Scientist: What surface does this nanobody cover on its target, a DUF5678 domain-containing protein from the TACK group?

The target: MTLVVKKVDERKLREFKAEAIRRGLTLSQAIEEAMDLWLSSRLLLTEADANNEAYAREKERLLKEHRGMYAVFAHARLVGVYATLDEVIAALKGIRPKHAVVVKVGEDKGGELEWWGGSTFL

The starting binder: QVQLQESGGGLVQAGGSLRLSCAASGTYLIILTFGWYRQAPGKEREFVAAIDIYGDTNYADSVKGRFTISRDNAKNTVYLQMNSLKPEDTAVYYCAVSLSLSDRRGDFQYWGQGTQVTVSS

Structure prediction before any mutation:
Amino acid sequence: MTLVVKKVDERKLREFKAEAIRRGLTLSQAIEEAMDLWLSSRLLLTEADANNEAYAREKERLLKEHRGMYAVFAHARLVGVYATLDEVIAALKGIRPKHAVVVKVGEDKGGELEWWGGSTFL
Amino acid sequence: QVQLQESGGGLVQAGGSLRLSCAASGTYLIILTFGWYRQAPGKEREFVAAIDIYGDTNYADSVKGRFTISRDNAKNTVYLQMNSLKPEDTAVYYCAVSLSLSDRRGDFQYWGQGTQVTVSS
């Protein structure tokens, strides 16, 4: 089946084609892989994204009030702030989330708001 | 951003032991799940072991009873103690990390560059 797409970003398309060649794929094969990934990822916010956003909202306050402690984010909210990792583990066991953000407050060297797994975003 | 540095690989005789380490740096996040994978020449990468933040472990059948995974949460570091090594254990060993607490093994998103383990007969 033939697919025609117009108004695609030229630089993005050029890079996509170059990567397909590097992997030994035809353009059609590369597009099929991209469609499979996109369809499986769904375009809804993930719990991981929601937890990272919750951290971003609280970061300044945590740095002012709780430096050196551990902050836990799950289910799109701050679960709590704890002095030890044992307390963090107990809290996580109590709610059993699929994903969490666990941060030692004040040990950021930049890039703290970056999403893990950026390679999973198509 | 996240950097994974494996160490502890090398050459060892069959029946010997090695201890691999992998430290995660460049992140403020406490790693939720660590894994070890390996790849022998001409073979596909295969699962070896994983450990989550709770301390729960999972092993490939080929290494059960011989390999032990452990972690130091404060150092964001995972270890693999490899005992009773066999020539079949010869491979590049890769560290992997995830922010998932699910039972799915395929959620590893960052990988180290690997460390060579060579077991001579």
């Amino acid at each position: 089946m033939t697919l025609v797409v117009k108004k695609v970003d030229e630089r993005k398309l050029r890079e996509f084609k170059a990567e397909a060649i590097r992997r030994g794929l035809t353009l059609s094969q590369a597009i099929e892989e991209a469609m499979d990934l996109w369809l499986s990822s769904r375009l809804l916010l993930t719990e991981a994204d929601a937890n990272n956003e919750a951290y971003a909202r609280e970061k300044e306050r945590l740095l002012k009030e709780h430096r050196g402690m551990y902050a836990v984010f799950a289910h799109a909210r701050l679960v709590g702030v704890y002095a030890t990792l044992d307390e963090v583990i107990a809290a996580l066991k109590g709610i059993r989330p699929k994903h969490a953000v666990v941060v030692k407050v004040g040990e950021d060297k930049g890039g703290e708001l970056e999403w893990w797994g950026g390679s999973t975003f198509l | 951003q996240v950097q994974l540095q494996e160490s502890g690989g090398g050459l060892v005789q069959a029946g010997g032991s090695l201890r691999l380490s992998c430290a995660a740096s460049g992140t403020y996040l406490i790693i939720l799940t660590f894994g070890w994978y390996r790849q022998a020449p001409g073979k596909e990468r295969e699962f070896v072991a994983a450990i989550d933040i709770y301390g729960d472990t999972n092993y490939a059948d080929s290494v059960k009873g011989r390999f032990t995974i452990s972690r130091d949460n404060a150092k964001n570091t995972v270890y693999l103690q490899m005992n009773s090594l066999k020539p079949e254990d010869t491979a590049v060993y890769y560290c992997a990390v995830s922010l998932s607490l699910s039972d799915r093994r395929g959620d590893f998103q960052y990988w180290g560059q690997g460390t060579q383990v060579t077991v001579s007969s």

Colleague: It covers a strand around target V102, a helix bearing I89, L92 and K93, and loops carrying K98 and W116. Numbering is sequential along each chain, not by an antibody scheme. Every structure and effect here is predicted, with no binding measurements involved. Each round modifies the best design so far, the template.

Scientist: Take T27P/Y28R, in CDR1. Binder T27 touches target W116, while Y28 lies against target Y55, V103, D108 and E112, hydrogen-bonding to the E112 backbone. Is the variant predicted to bind more strongly or more weakly than the template?

Colleague: Far more weakly, with no reliable placement on the target. Proline may constrain the loop, or arginine may fit the ring's site poorly.

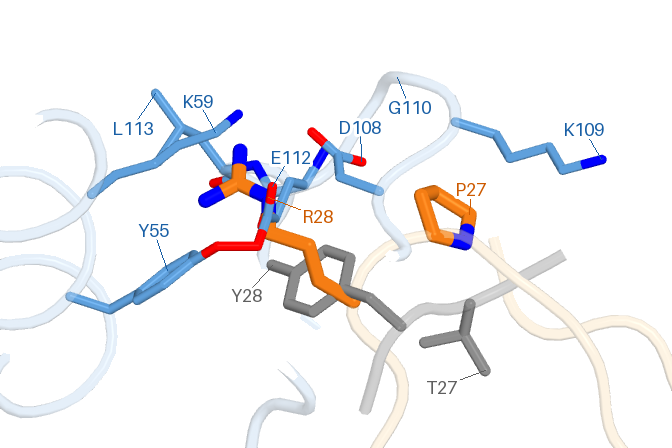
T27P/Y28R near target Y55, D108 and E112, with old side chains gray, new ones orange and target residues blue. These views use one predicted model apiece and draw its polar contacts as dashes; the discussion ignores those that don't recur across predictions.

Scientist: Binder I30, in CDR1, meets target V102 through packing and a backbone hydrogen bond. Does I30A weaken predicted binding?

Colleague: Yes, it does, and the binding position becomes uncertain. Alanine can make the same backbone bond, so the missing hydrophobic bulk is the likely cause.

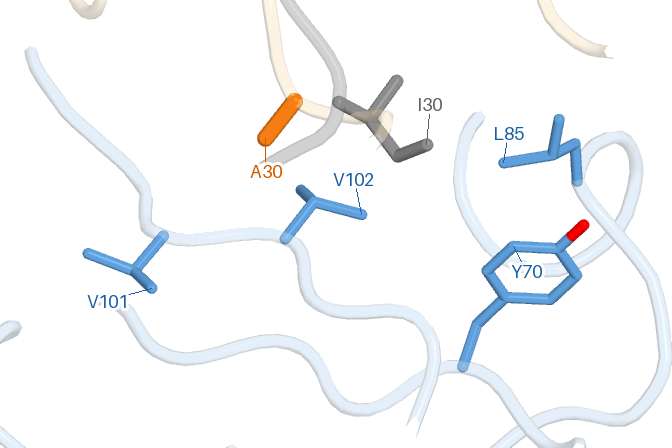
I30A beside target Y70, L85 and V102.

Scientist: In the same loop, L29 touches target W116 and L32 touches target A100. Which better describes L29S/L32P in the predictions, a stronger binder or a weaker one?

Colleague: A weaker one, without a dependable docking arrangement. Serine gives up nonpolar surface and proline restricts the backbone; either could be responsible.

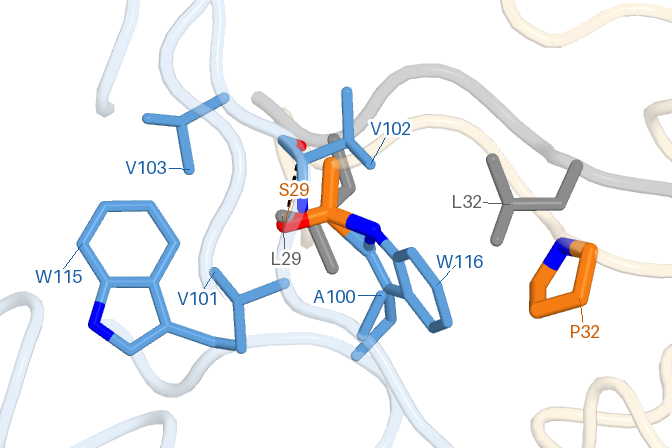
L29S/L32P with target A100, V102 and W116.

Scientist: L29T/I30F replaces the CDR1 leucine against target W116 and the isoleucine paired with target V102. Is predicted binding lost?

Colleague: Yes, it declines sharply, and no new contacts can be trusted. Threonine may offer too little hydrophobic surface, or phenylalanine may crowd the strand pairing.

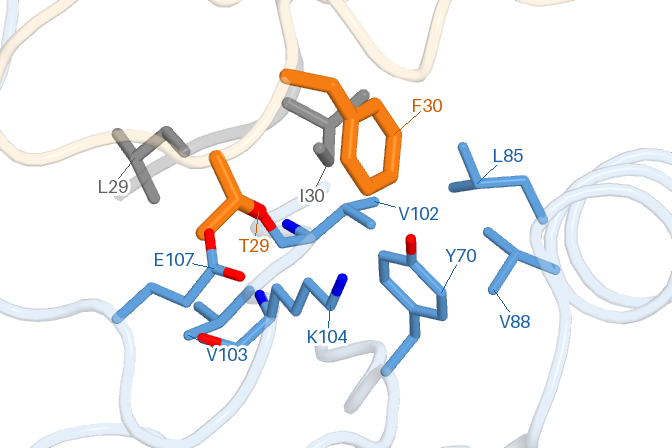
L29T/I30F near target Y70, L85, V102 and V103.

Scientist: Now L29Y alone, replacing that same leucine against target W116. True or false: it costs some predicted binding.

Colleague: False; the model gains binding, and this becomes the template. Binder Y29 hydrogen-bonds to target N52 and rests against N52, V101 and V103. The nanobody shifts, separating its framework V2 from target W116 and its Y28 from target Y55 and V103. Tyrosine probably suits this spot because its ring covers the valines while its hydroxyl can reach a polar partner.

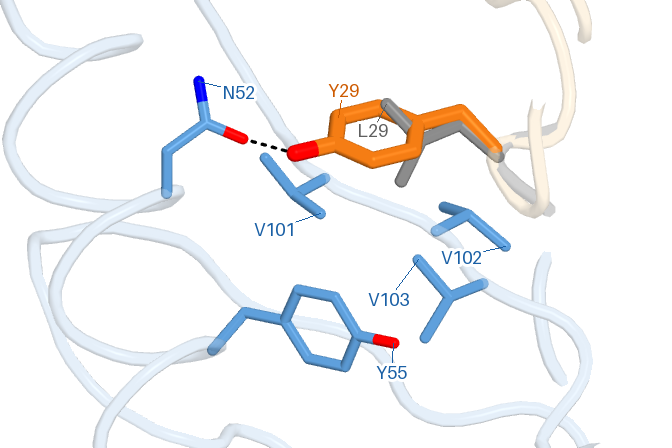
L29Y with target N52, V101 and V103.

Scientist: Binder Y28 now touches and hydrogen-bonds to target D108, while I53, in CDR2, grazes target I89 and L92. Is Y28L/I53V expected to be stronger or weaker than the template?

Colleague: Much weaker, and its placement is unresolved. Leucine has no side-chain hydrogen bond to offer, and the shorter valine may fall short of the helix.

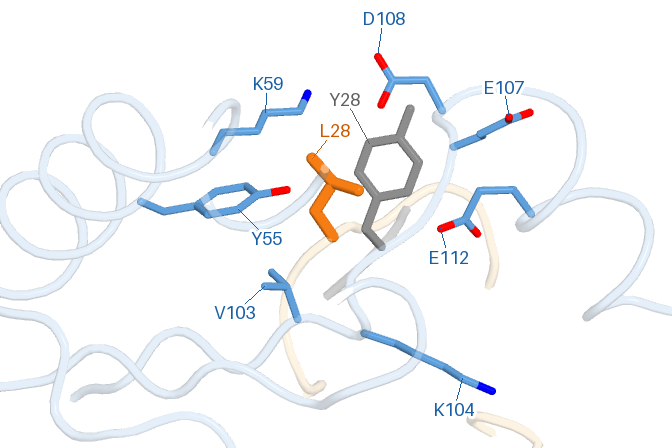
Y28L near target Y55, K104 and D108.

Scientist: Y29D/Y54V changes the binder tyrosine on target N52, V101 and V103, plus Y54 in CDR2, which lies along target L92 and K93 and bonds to the L92 backbone. Does it make a weaker binder in the model?

Colleague: Yes, far weaker, with no credible bound arrangement. Both rings and their hydroxyls disappear, and aspartate would bring charge beside the target's valines. Any of these might contribute.

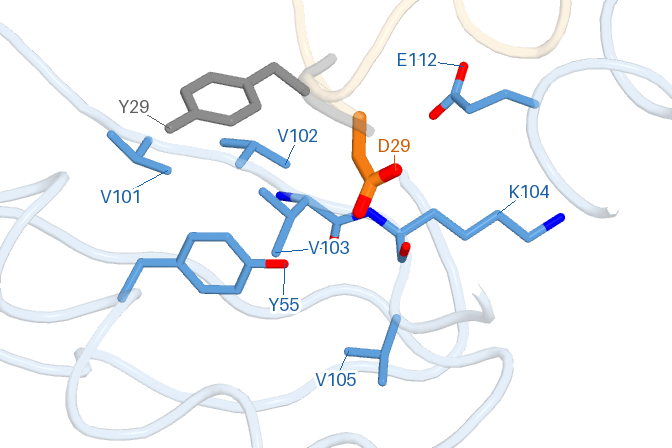
Y29D beside target Y55, V101 and V103.

Scientist: Binder S100, in CDR3, only brushes target K98 and H99. Is S100R better described as a stronger predicted binder or a weaker one?

Colleague: A much weaker one, which cannot be placed with confidence. Arginine may be too bulky here, or be repelled by target K98. Light contact doesn't guarantee spare room.

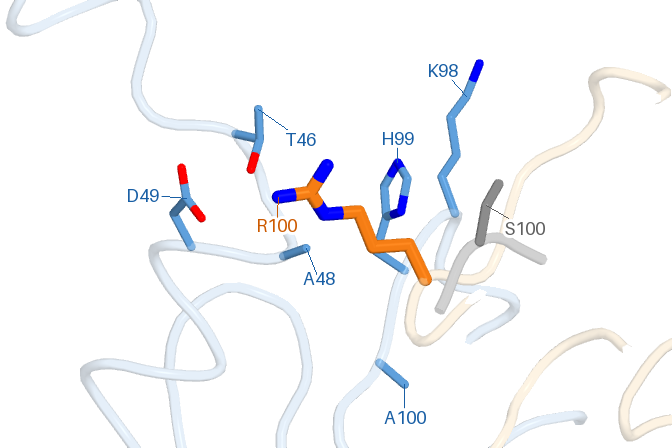
S100R near target D49, K98 and H99.

Scientist: Also in CDR3, S102 grazes target K98, and Q109 has no consistent partner. Is modelled binding lost with S102Y/Q109D?

Colleague: No, it's gained, and both substitutions enter the template. Binder Y102 lies against target K98, while D109 skims target W116 and G117. The nanobody shifts, bringing its V2 back to target W116 and its Y29 onto target E114 and W116. A ring along lysine's long side chain plausibly helps, though neither substitution is tested alone.

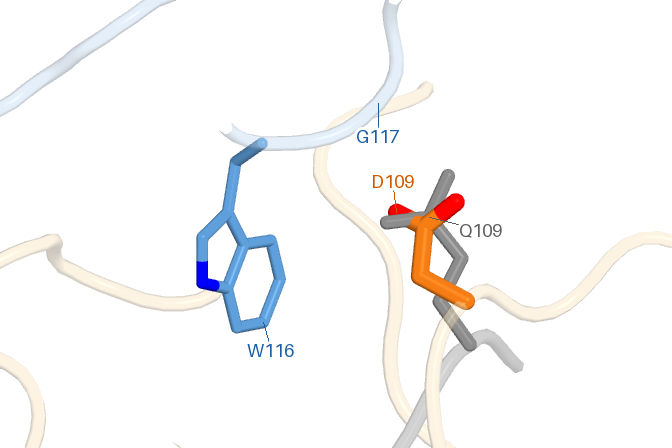
Q109D beside target W116 and G117.

Scientist: In that loop, L101 touches target P97 and pairs with the K98 backbone, while D109 skims target W116 and G117. True or false: L101Y/D109H costs predicted binding.

Colleague: True, a great deal is lost, and the docking is uncertain. A bulkier ring might disturb the backbone pairing, or losing the aspartate might matter.

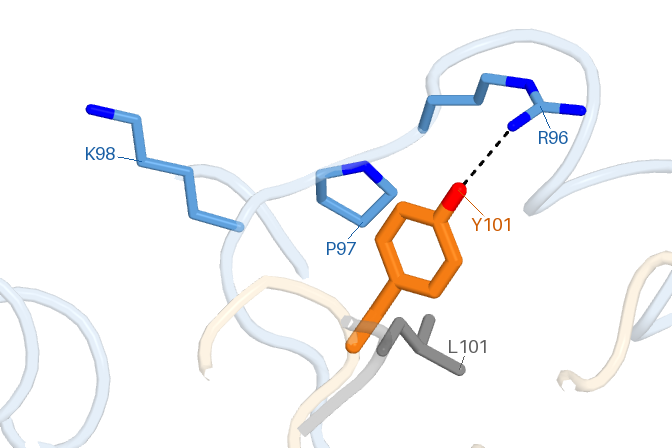
L101Y with target R96, P97 and K98.

Scientist: Binder Y28 now pairs with the target K104 backbone and touches E107, D108 and E114. Binder Y110, in CDR3, rests on target W116. Is Y28G/Y110R predicted to be stronger or weaker than the template?

Colleague: Stronger, so both are carried forward. Binder G28 keeps the backbone bond to target K104 and adds one to E107, while R110 still rests on target W116. Glycine's flexibility may allow closer pairing, and arginine can lie flat against tryptophan. Which matters more is unclear.

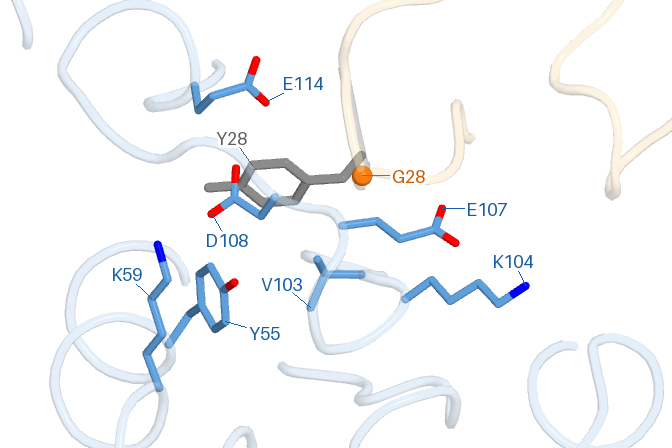
Y28G near target K104, E107, D108 and E114.

Scientist: Binder I30 now nestles among target Y70, L85 and V102, and V97, in CDR3, touches target W116. Does I30T/V97E weaken expected binding?

Colleague: Yes, it's weaker. Binder T30 keeps its backbone bond and packing with target V102 but loses Y70 and L85, while E97 still meets target W116. Binder T27 also loses a hydrogen bond to target E114, and I53 its contact with target L92. Polar side chains probably suit one or both of these nonpolar sites less well.

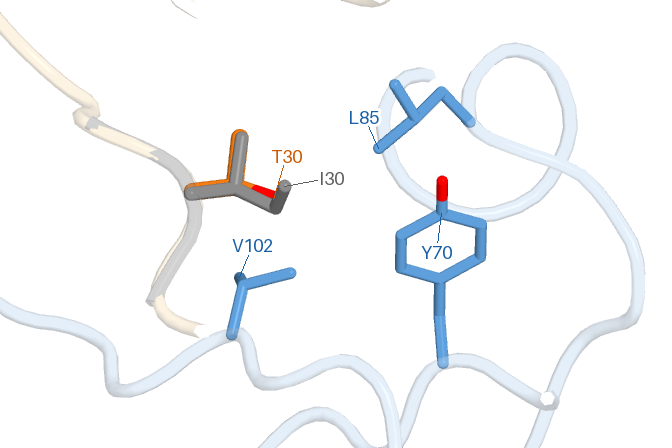
I30T with target Y70, L85 and V102.

Scientist: I30T/L101N changes the same isoleucine, plus the CDR3 leucine paired with target K98. Which fits the prediction, stronger or weaker?

Colleague: Far weaker. Both backbone bonds survive, but binder T30 again touches only target V102. The same binder T27 and I53 contacts vanish, as does that of binder Y29 with target Y55. Reduced hydrophobic packing may contribute, though the contacts don't fully explain the size of the drop.

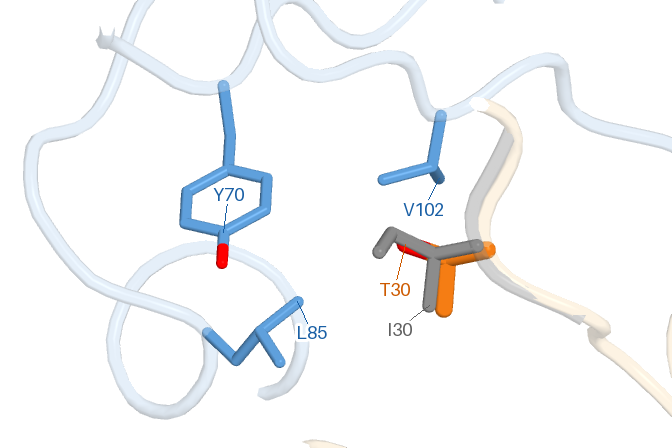
I30T beside target Y70, L85 and V102.

Scientist: In CDR1, T27 hydrogen-bonds to target E114, and L32 sits against target A100 and V102. Is predicted binding lost with T27A/L32I?

Colleague: Yes, it falls steeply, leaving no reliable placement. Alanine lacks threonine's hydroxyl, and isoleucine branches nearer the backbone than leucine, so either bonding or fit could suffer.

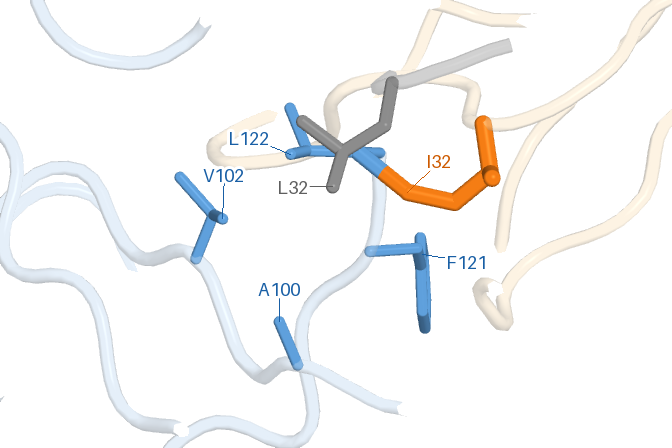
L32I near target A100 and V102.

Scientist: L32G/L101S replaces the binder leucine on target A100 and V102 and the one paired with target K98. True or false: it costs modelled binding.

Colleague: True, and heavily; no bound position is convincing. Removing both leucines may strip away packing and loosen the loops.

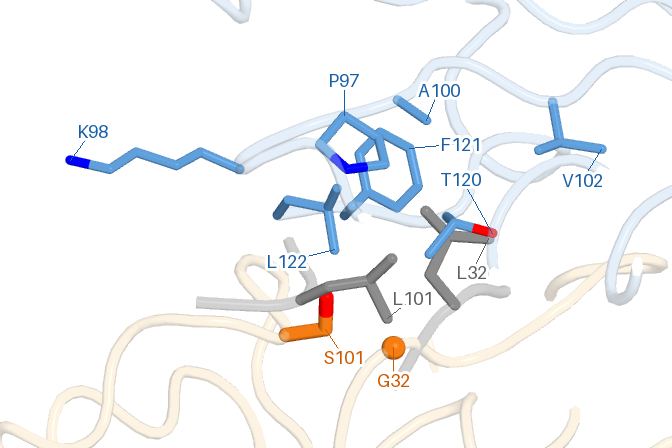
L32G/L101S with target P97, K98, A100 and V102.

Scientist: Which design comes out best overall?

Colleague: The one carrying Y28G/L29Y/S102Y/Q109D/Y110R. It is predicted to bind far better than the start, with moderate confidence in its interface.

Its sequence: QVQLQESGGGLVQAGGSLRLSCAASGTGYIILTFGWYRQAPGKEREFVAAIDIYGDTNYADSVKGRFTISRDNAKNTVYLQMNSLKPEDTAVYYCAVSLSLYDRRGDFDRWGQGTQVTVSS

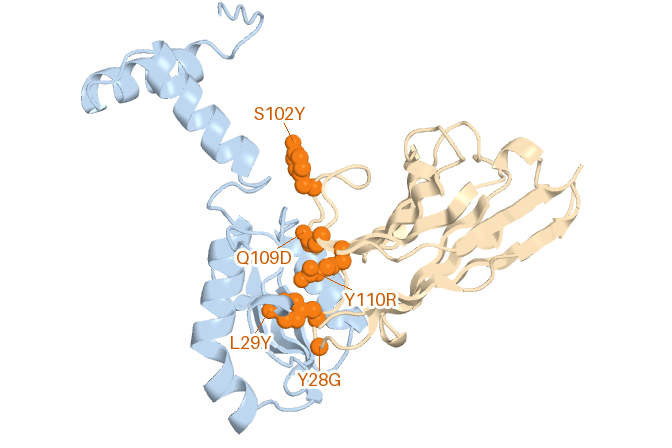
The final complex, with the target pale blue, the binder pale orange and side chains that differ from the start as orange spheres.

Scientist: What does this target want from a binder?

Colleague: The predictions favor a CDR1 running along the target's strand, with backbone bonds from binder G28 to target K104 and E107, and from binder I30 to target V102. Position 29 does best with tyrosine, which ends up against target Y55, V101, V103, E114 and W116 and bonds to the E114 backbone. Positions 30 and 32 appear to want isoleucine and leucine for nonpolar packing, while binder T27 supplies a hydrogen bond to target E114.

In CDR2, I53 and Y54 cover the helix around target L92. In CDR3, L99 and L101 pair with the backbones of target A100 and K98, and Y102 lies along that lysine. Target W116 is surrounded by nonpolar binder V2, I31, V97 and L99, together with Y29, D109 and R110.

The predictions disfavor alanine at binder position 30 and arginine at 100. They also argue against proline in CDR1, small polar residues at 29 or 30, charge at 97, and replacing L32, Y54 or L101, though those warnings rest on paired substitutions.